Fitting a minibinder to an actinomycete phosphohydrolase

How does a small protein grip a surface that is partly greasy and partly polar? On this metal-dependent phosphohydrolase from Actinomycetes, the site mixes aromatic and aliphatic side chains with arginines and a serine. Covering nonpolar groups is favorable, but burying polar ones without partners is costly, and every atom needs room.

Target sequence: MSTPTRATYRMMSEGTAEDYALISRAEEKNNAGLVPRVLSLVEALDDGEQAYPISRLDHSLQSATRAYDDGRSVEYVVAALLHDIGDTYAPHAHGAFAAAVLAPYVSERMAWIVKVHPEFQQYYYAPHMGGVRDARERYRDHPWFDDCVEFCERYDQNCFDSRFSHRPLEFFRPMVEEVFAREPWTAVP

Starting binder, a 63-residue minibinder: MKRREISAKEAQEIAAEWQGEEDPAVALARLVMAGQQYDPESNERLVFEDNKFYLVEEDEDDQ

A model of the two together, with the target as the first chain:
């Protein structure tokens, strides 16, 4: 009797343990493309119209380099590298996109920082564009409020300096591989 | 097997529906990270390949 290669159920609730073991093994094979897909999202930030002082790719590399130079954890450096990857496909929800990419592999605190960072960034630019500078204040009582302020202050709003010499993307690849090799949903807050 | 390219906007709406996810950006991120997503109720799947999104319909014989 040959080993089946596909689940046979028509509804997930009818699936057997054998069905879900097959699916799990296929997903493990597909995960070999995970890091290339993540790095492709970073590289895609160089596409399109660029109005900032440096490209979005260079911004992301500067963010990661500053975090690395400050001795931040590997997951913090990777979060800084990836924080804007949603700009390409989900430009109106880029924090939520990036946080969803990171959430299985990083602490809840780190995913939250990335998720809400666009609202915290308004502090720096909204007065000039007619927005609400203090949008972040709705989070004032959140236990990680100061952590997101720090992330934006040190690794986002100040990361548009064309004179800054950032590390190349390849420098960060082993760190990305380390974070995304973790068992998903096992990181603690 | 039929395969048609779809927009990121269409992909996020379909992905959110199939996942039961309220946030389309989260659903889209999950699709991108997985590379593909199967519809639990049909022979359709979403595919992210070469920075593009596709809706793929498979005939039962093609599986």
């Amino acid at each position: 009797m040959s080993t089946p290669t596909r689940a046979t159920y028509r509804m997930m609730s009818e699936g057997t343990a054998e069905d879900y073991a097959l699916i799990s093994r296929a997903e493990e094979k597909n995960n070999a493309g995970l890091v290339p897909r993540v790095l492709s999202l970073v590289e895609a930030l160089d596409d399109g119209e660029q109005a900032y002082p440096i490209s979005r790719l260079d911004h992301s590399l500067q963010s990661a380099t500053r975090a690395y130079d400050d001795g931040r954890s590997v997951e913090y450096v990777v979060a800084a590298l990836l924080h804007d990857i949603g700009d390409t496909y989900a430009p109106h929800a880029h924090g939520a996109f990036a946080a969803a990419v990171l959430a299985p592999y990083v602490s809840e605190r780190m995913a939250w920082i990335v998720k809400v960072h666009p609202e915290f960034q308004q502090y720096y630019y909204a007065p000039h564009m007619g927005g609400v500078r203090d949008a972040r204040e709705r989070y004032r009582d959140h236990p990680w409020f100061d952590d997101c302020v720090e992330f934006c202050e040190r690794y986002d709003q100040n990361c548009f300096d064309s004179r800054f010499s950032h590390r190349p993307l390849e420098f960060f690849r082993p760190m990305v591989e380390e974070v995304f090799a973790r068992e998903p949903w096992t990181a603690v807050p | 097997m039929k395969r048609r390219e779809i927009s990121a906007k269409e992909a996020q709406e379909i992905a959110a529906e199939w996942q039961g996810e309220e946030d389309p950006a989260v659903a889209l991120a999950r699709l991108v990270m997985a590379g593909q997503q199967y519809d639990p109720e049909s022979n359709e799947r979403l595919v992210f390949e070469d920075n593009k999104f596709y809706l793929v319909e498979e005939d039962e014989d093609d599986q």

All structures and effects described here come from computer prediction, and none is measured. Each mutant is compared with the reference, the best design up to that point, which at first is the starting binder.

We begin with p.Ala8Arg, in the binder's first helix, where alanine rests against the target's Tyr89. Once arginine is in the sequence, predicted affinity is far lower. No reliable bound arrangement emerges, so there are no new contacts to read. A long, charged side chain probably cannot fit where a methyl group meets the ring.

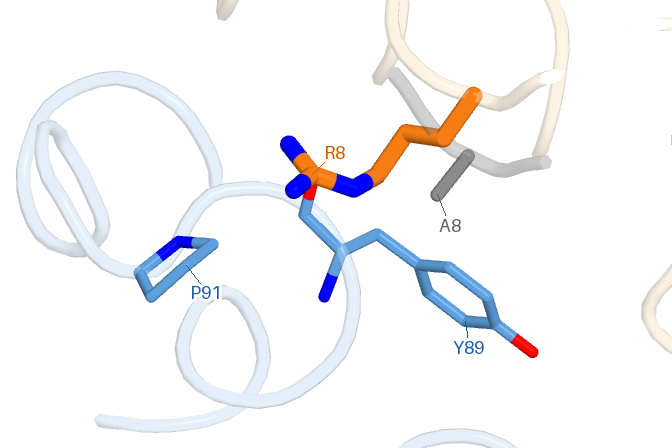
The p.Ala8Arg site with target Tyr89 and Pro91, showing the old side chain in gray, the new one in orange and target residues in blue. Dashes in these pictures mark polar contacts in a single prediction; a bond that most other predictions lack is treated as absent in the text.

The mutation p.Gln63Arg changes the binder's C-terminal residue, which only grazes the target's Arg6. Set against the reference, the mutant is computed to be about equivalent and is not kept. Arginine grazes Arg6 too, and such a loose contact likely makes the added charge unimportant.

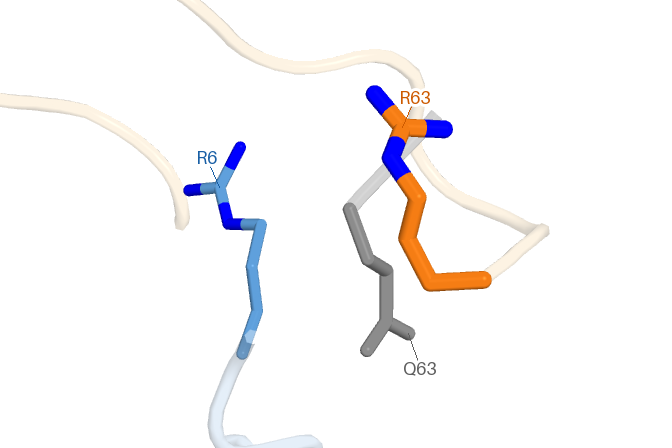
The p.Gln63Arg site near target Arg6, with the old binder laid onto the new pose.

In the binder's second helix, p.Val26Met replaces a valine that sits against the target's Ala100. The predicted verdict on binding is much worse, and the complex cannot be modelled with confidence. Methionine is also hydrophobic, so its greater length is the likelier problem.

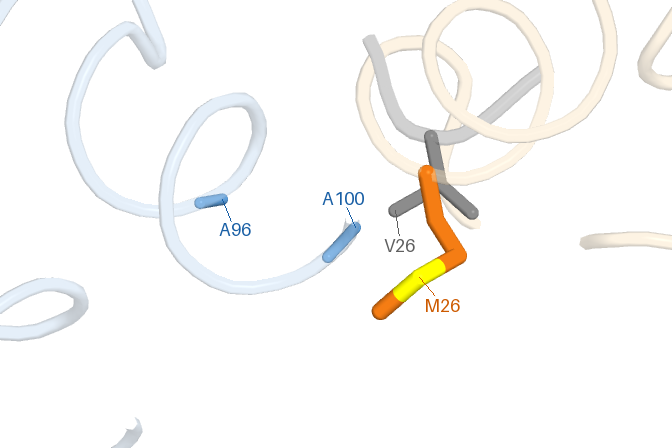
The p.Val26Met site with target Ala96 and Ala100.

Next door, p.Ala25Leu alters an alanine in light contact with the target's Ala90, Ala93, Ala96 and Phe97. Introducing leucine is expected to lower binding sharply. The binder finds no dependable placement. Light contacts with several neighbors can suggest an unfilled cavity, but here they may mark the walls of a very small one.

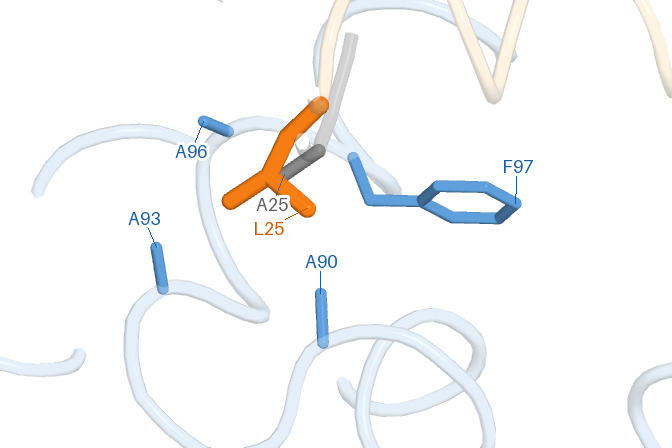
The p.Ala25Leu site with target Ala90, Ala93, Ala96 and Phe97.

In the loop after the second helix, p.Gly35Val changes a glycine that just brushes the target's Arg37. With valine in place, predicted affinity is higher, and this mutant becomes the reference. Valine lies against Arg37, although the backbone hydrogen bond from binder Val32 to that arginine disappears. Arginine has a hydrocarbon stem beneath its charged tip, and the added packing plausibly outweighs the lost bond.

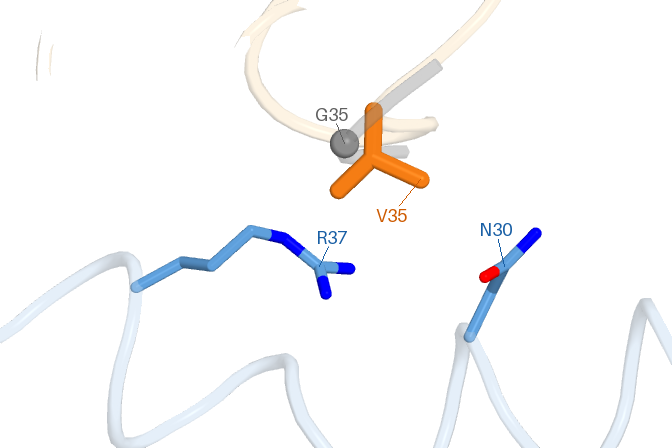
The p.Gly35Val site with target Asn30 and Arg37.

At the same position, p.Val35Gln replaces the valine now resting on Arg37. The computed comparison comes out about even, so valine stays. Glutamine also leans on Arg37, while binder Asn51 trades its hydrogen bond to target Ser40 for one to Tyr89. Taken together, these mutants suggest that having a side chain against Arg37 matters more than whether it is polar.

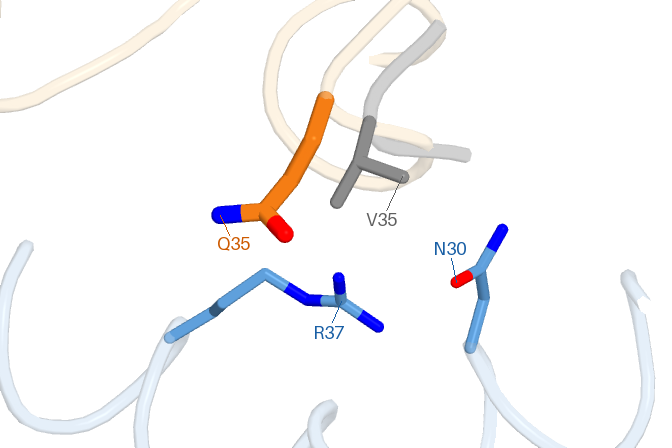
The p.Val35Gln site with target Asn30 and Arg37.

Back in the second helix, p.Met33Leu replaces a methionine that touches the target's Val38, Val101 and Phe180 and makes a backbone hydrogen bond to Arg37. Modelled binding worsens, and methionine is retained. Leucine preserves the hydrogen bond and the Val101 contact but loses Val38 and Phe180. Its shorter, branched shape apparently cannot match methionine's flexible reach.

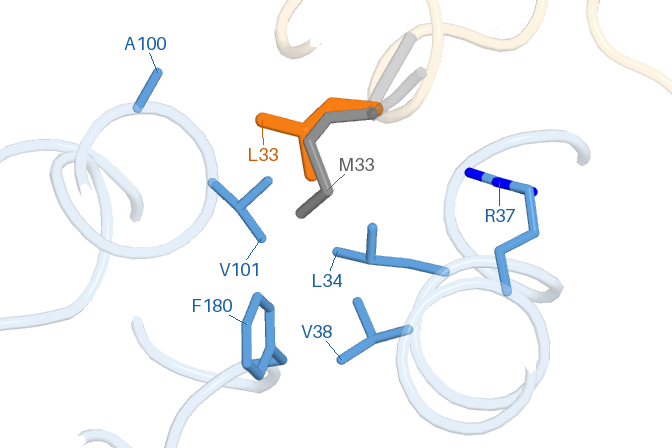
The p.Met33Leu site with target Leu34, Arg37, Val38, Ala100, Val101 and Phe180.

The mutation p.Glu58Leu falls in the binder's tail. This glutamate forms a salt bridge with target Arg6 in the starting model but has no persistent partner in the current reference. Introducing leucine is predicted to leave binding intact, and the reference stands. Leucine finds no lasting contact either, which suggests that the salt bridge contributes little.

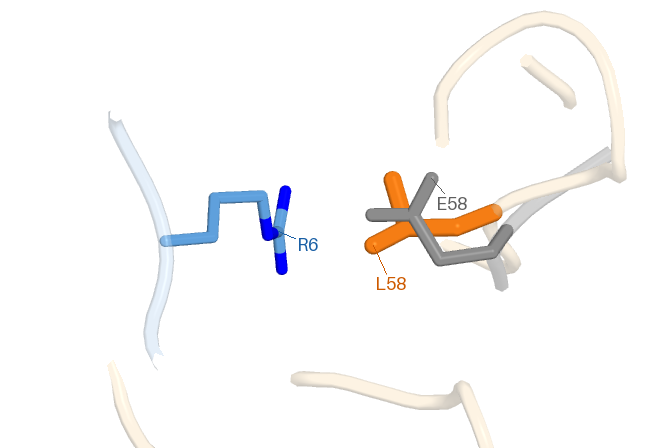
The p.Glu58Leu site near target Arg6.

Just before the second helix, p.Asp23Phe replaces a loop aspartate that skims the target's Ala96. Once phenylalanine is present, expected affinity is much lower, with no trustworthy model of the complex. So faint an original contact does not explain this. The ring may be too bulky, or the aspartate may cap the start of the helix, as aspartates often do.

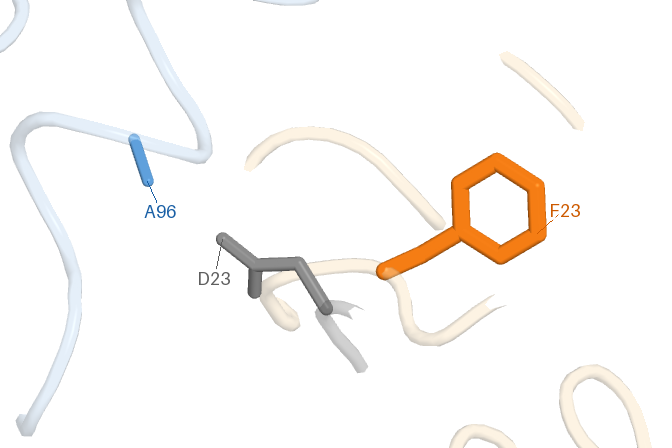
The p.Asp23Phe site near target Ala96, with the mutant laid onto the earlier design's pose.

In the loop between the binder's third and fourth strands, p.Asn51Met changes an asparagine that hydrogen-bonds to the target's Ser40 and, through the backbone, to Tyr89. The mutant is computed to bind better and becomes the reference, carrying Val35 with it. Methionine gives up the Ser40 hydrogen bond, keeps the backbone one, and settles against Ser40, Leu41 and Tyr89. Elsewhere, binder Val32 regains its backbone bond to Arg37, binder Phe48 meets Arg37, and binder Arg45 comes near the like-charged target Arg6. Broader nonpolar contact probably more than pays for the lost bond and any repulsion.

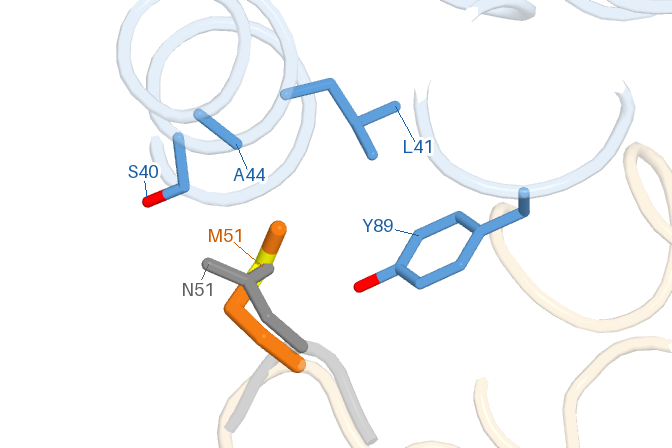
The p.Asn51Met site with target Ser40, Leu41, Ala44 and Tyr89.

With p.Asp23Ile we return to the aspartate at the edge of target Ala96. The binding prediction is far worse, and no convincing complex forms. Since an aromatic and an aliphatic replacement both fare badly, the cause may be added hydrophobic bulk or the loss of aspartate's structural role. These mutants cannot separate the two.

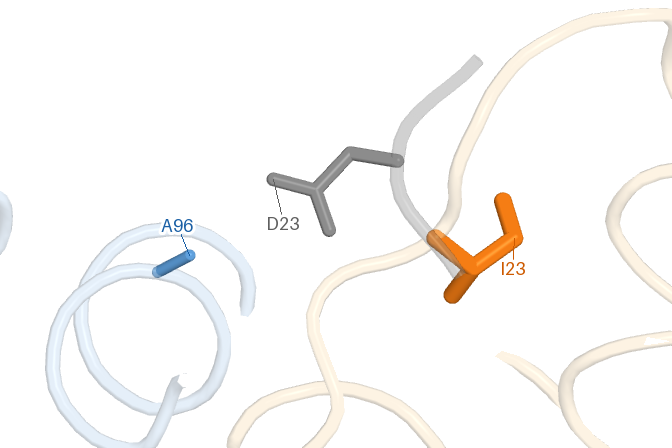
The p.Asp23Ile site near target Ala96, with the mutant laid onto the earlier design's pose.

The mutation p.Glu41Asp shortens a binder loop glutamate that makes only glancing contact with the target's Arg10. Introducing aspartate leaves predicted binding much as it is, so glutamate remains. Aspartate keeps the charge but has no consistent partner, implying that the original contact is worth little.

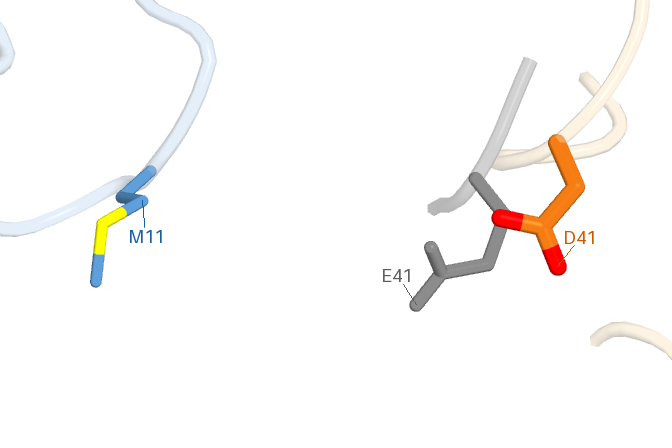
The p.Glu41Asp site near target Met11.

In the second helix, p.Ala25Phe changes an alanine that, in the current reference, sits against the target's Phe97. With phenylalanine there, predicted affinity falls steeply, and the binder's position is uncertain. Aromatic rings can stack only when they have space. As with leucine, the simplest reading is that the side chain is too large.

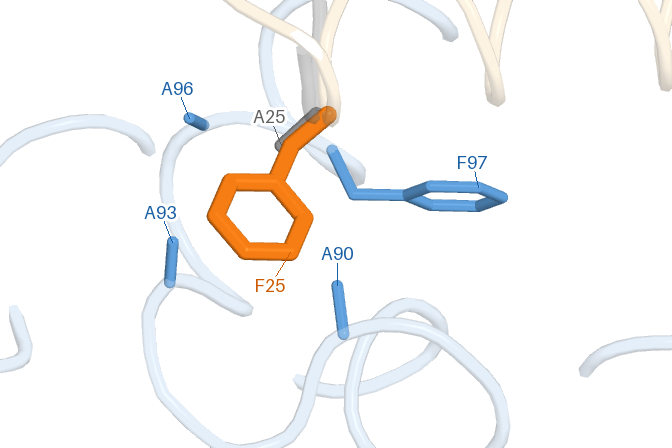
The p.Ala25Phe site with target Ala90, Ala93, Ala96 and Phe97.

The mutation p.Glu41Ser removes the charge from the binder glutamate that brushes target Arg10. The calculation puts it about level with the reference, which is unchanged. Serine, like aspartate, makes no stable contact, so neither length nor charge seems important here.

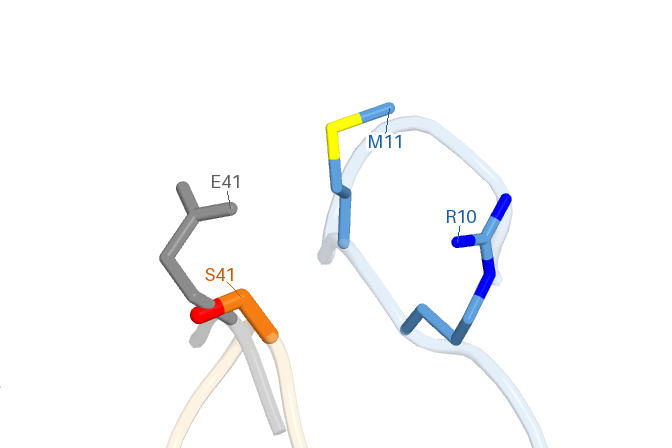
The p.Glu41Ser site with target Arg10 and Met11.

The mutation p.Leu28Phe enlarges a second-helix leucine lodged against the target's Tyr89 and Phe97. Modelled binding is much worse, so leucine stays. No credible bound structure is available to inspect, but a broad, rigid ring may not fit a space that leucine already fills.

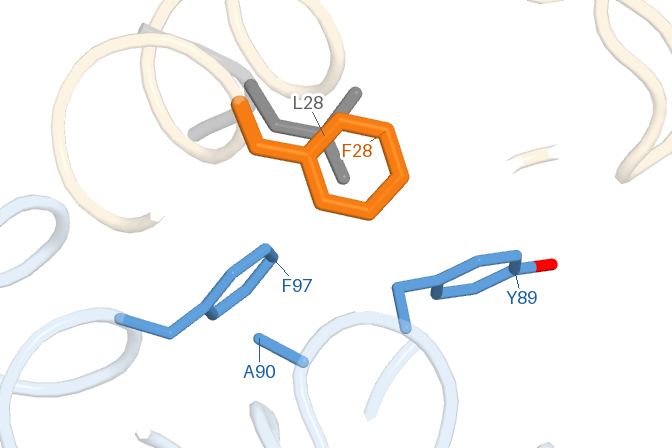
The p.Leu28Phe site with target Tyr89, Ala90 and Phe97.

The best design overall is p.Gly35Val/p.Asn51Met. Its interface is modelled with confidence, and it is predicted to bind far better than the starting binder.

Final sequence: MKRREISAKEAQEIAAEWQGEEDPAVALARLVMAVQQYDPESNERLVFEDMKFYLVEEDEDDQ

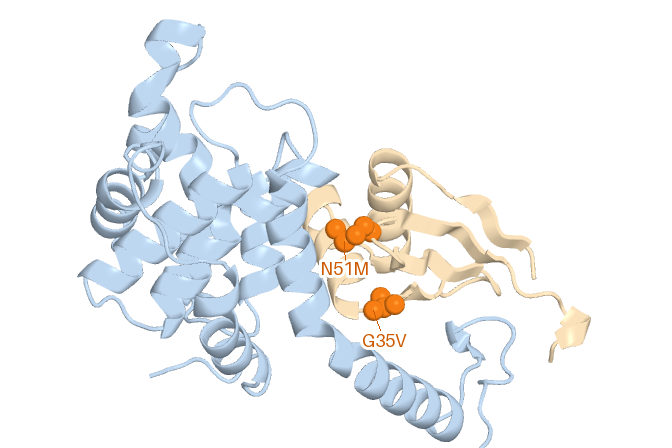
The whole final complex, with the target in pale blue, the binder in pale orange and the side chains that differ from the start as orange spheres.

For this target, the predictions favor a close, mostly nonpolar fit around its Tyr89 and Phe97. On the binder, that means small alanines at 8 and 25, valine at 26 and leucine at 28. Ala29, Val32, Phe48 and Phe53 also line this surface, though they are untested. Long, flexible methionines suit position 33, reaching target Val38, Val101 and Phe180, and position 51, covering target Ser40, Leu41 and Tyr89. Position 35 favors a side chain that can lie against target Arg37, with valine and glutamine serving about equally.

The predictions argue against added bulk at binder positions 8, 25, 26 and 28, leucine at 33, and large hydrophobic replacements for Asp23. The outlying positions 41, 58 and 63 tolerate the changes tried, but offer no predicted gain.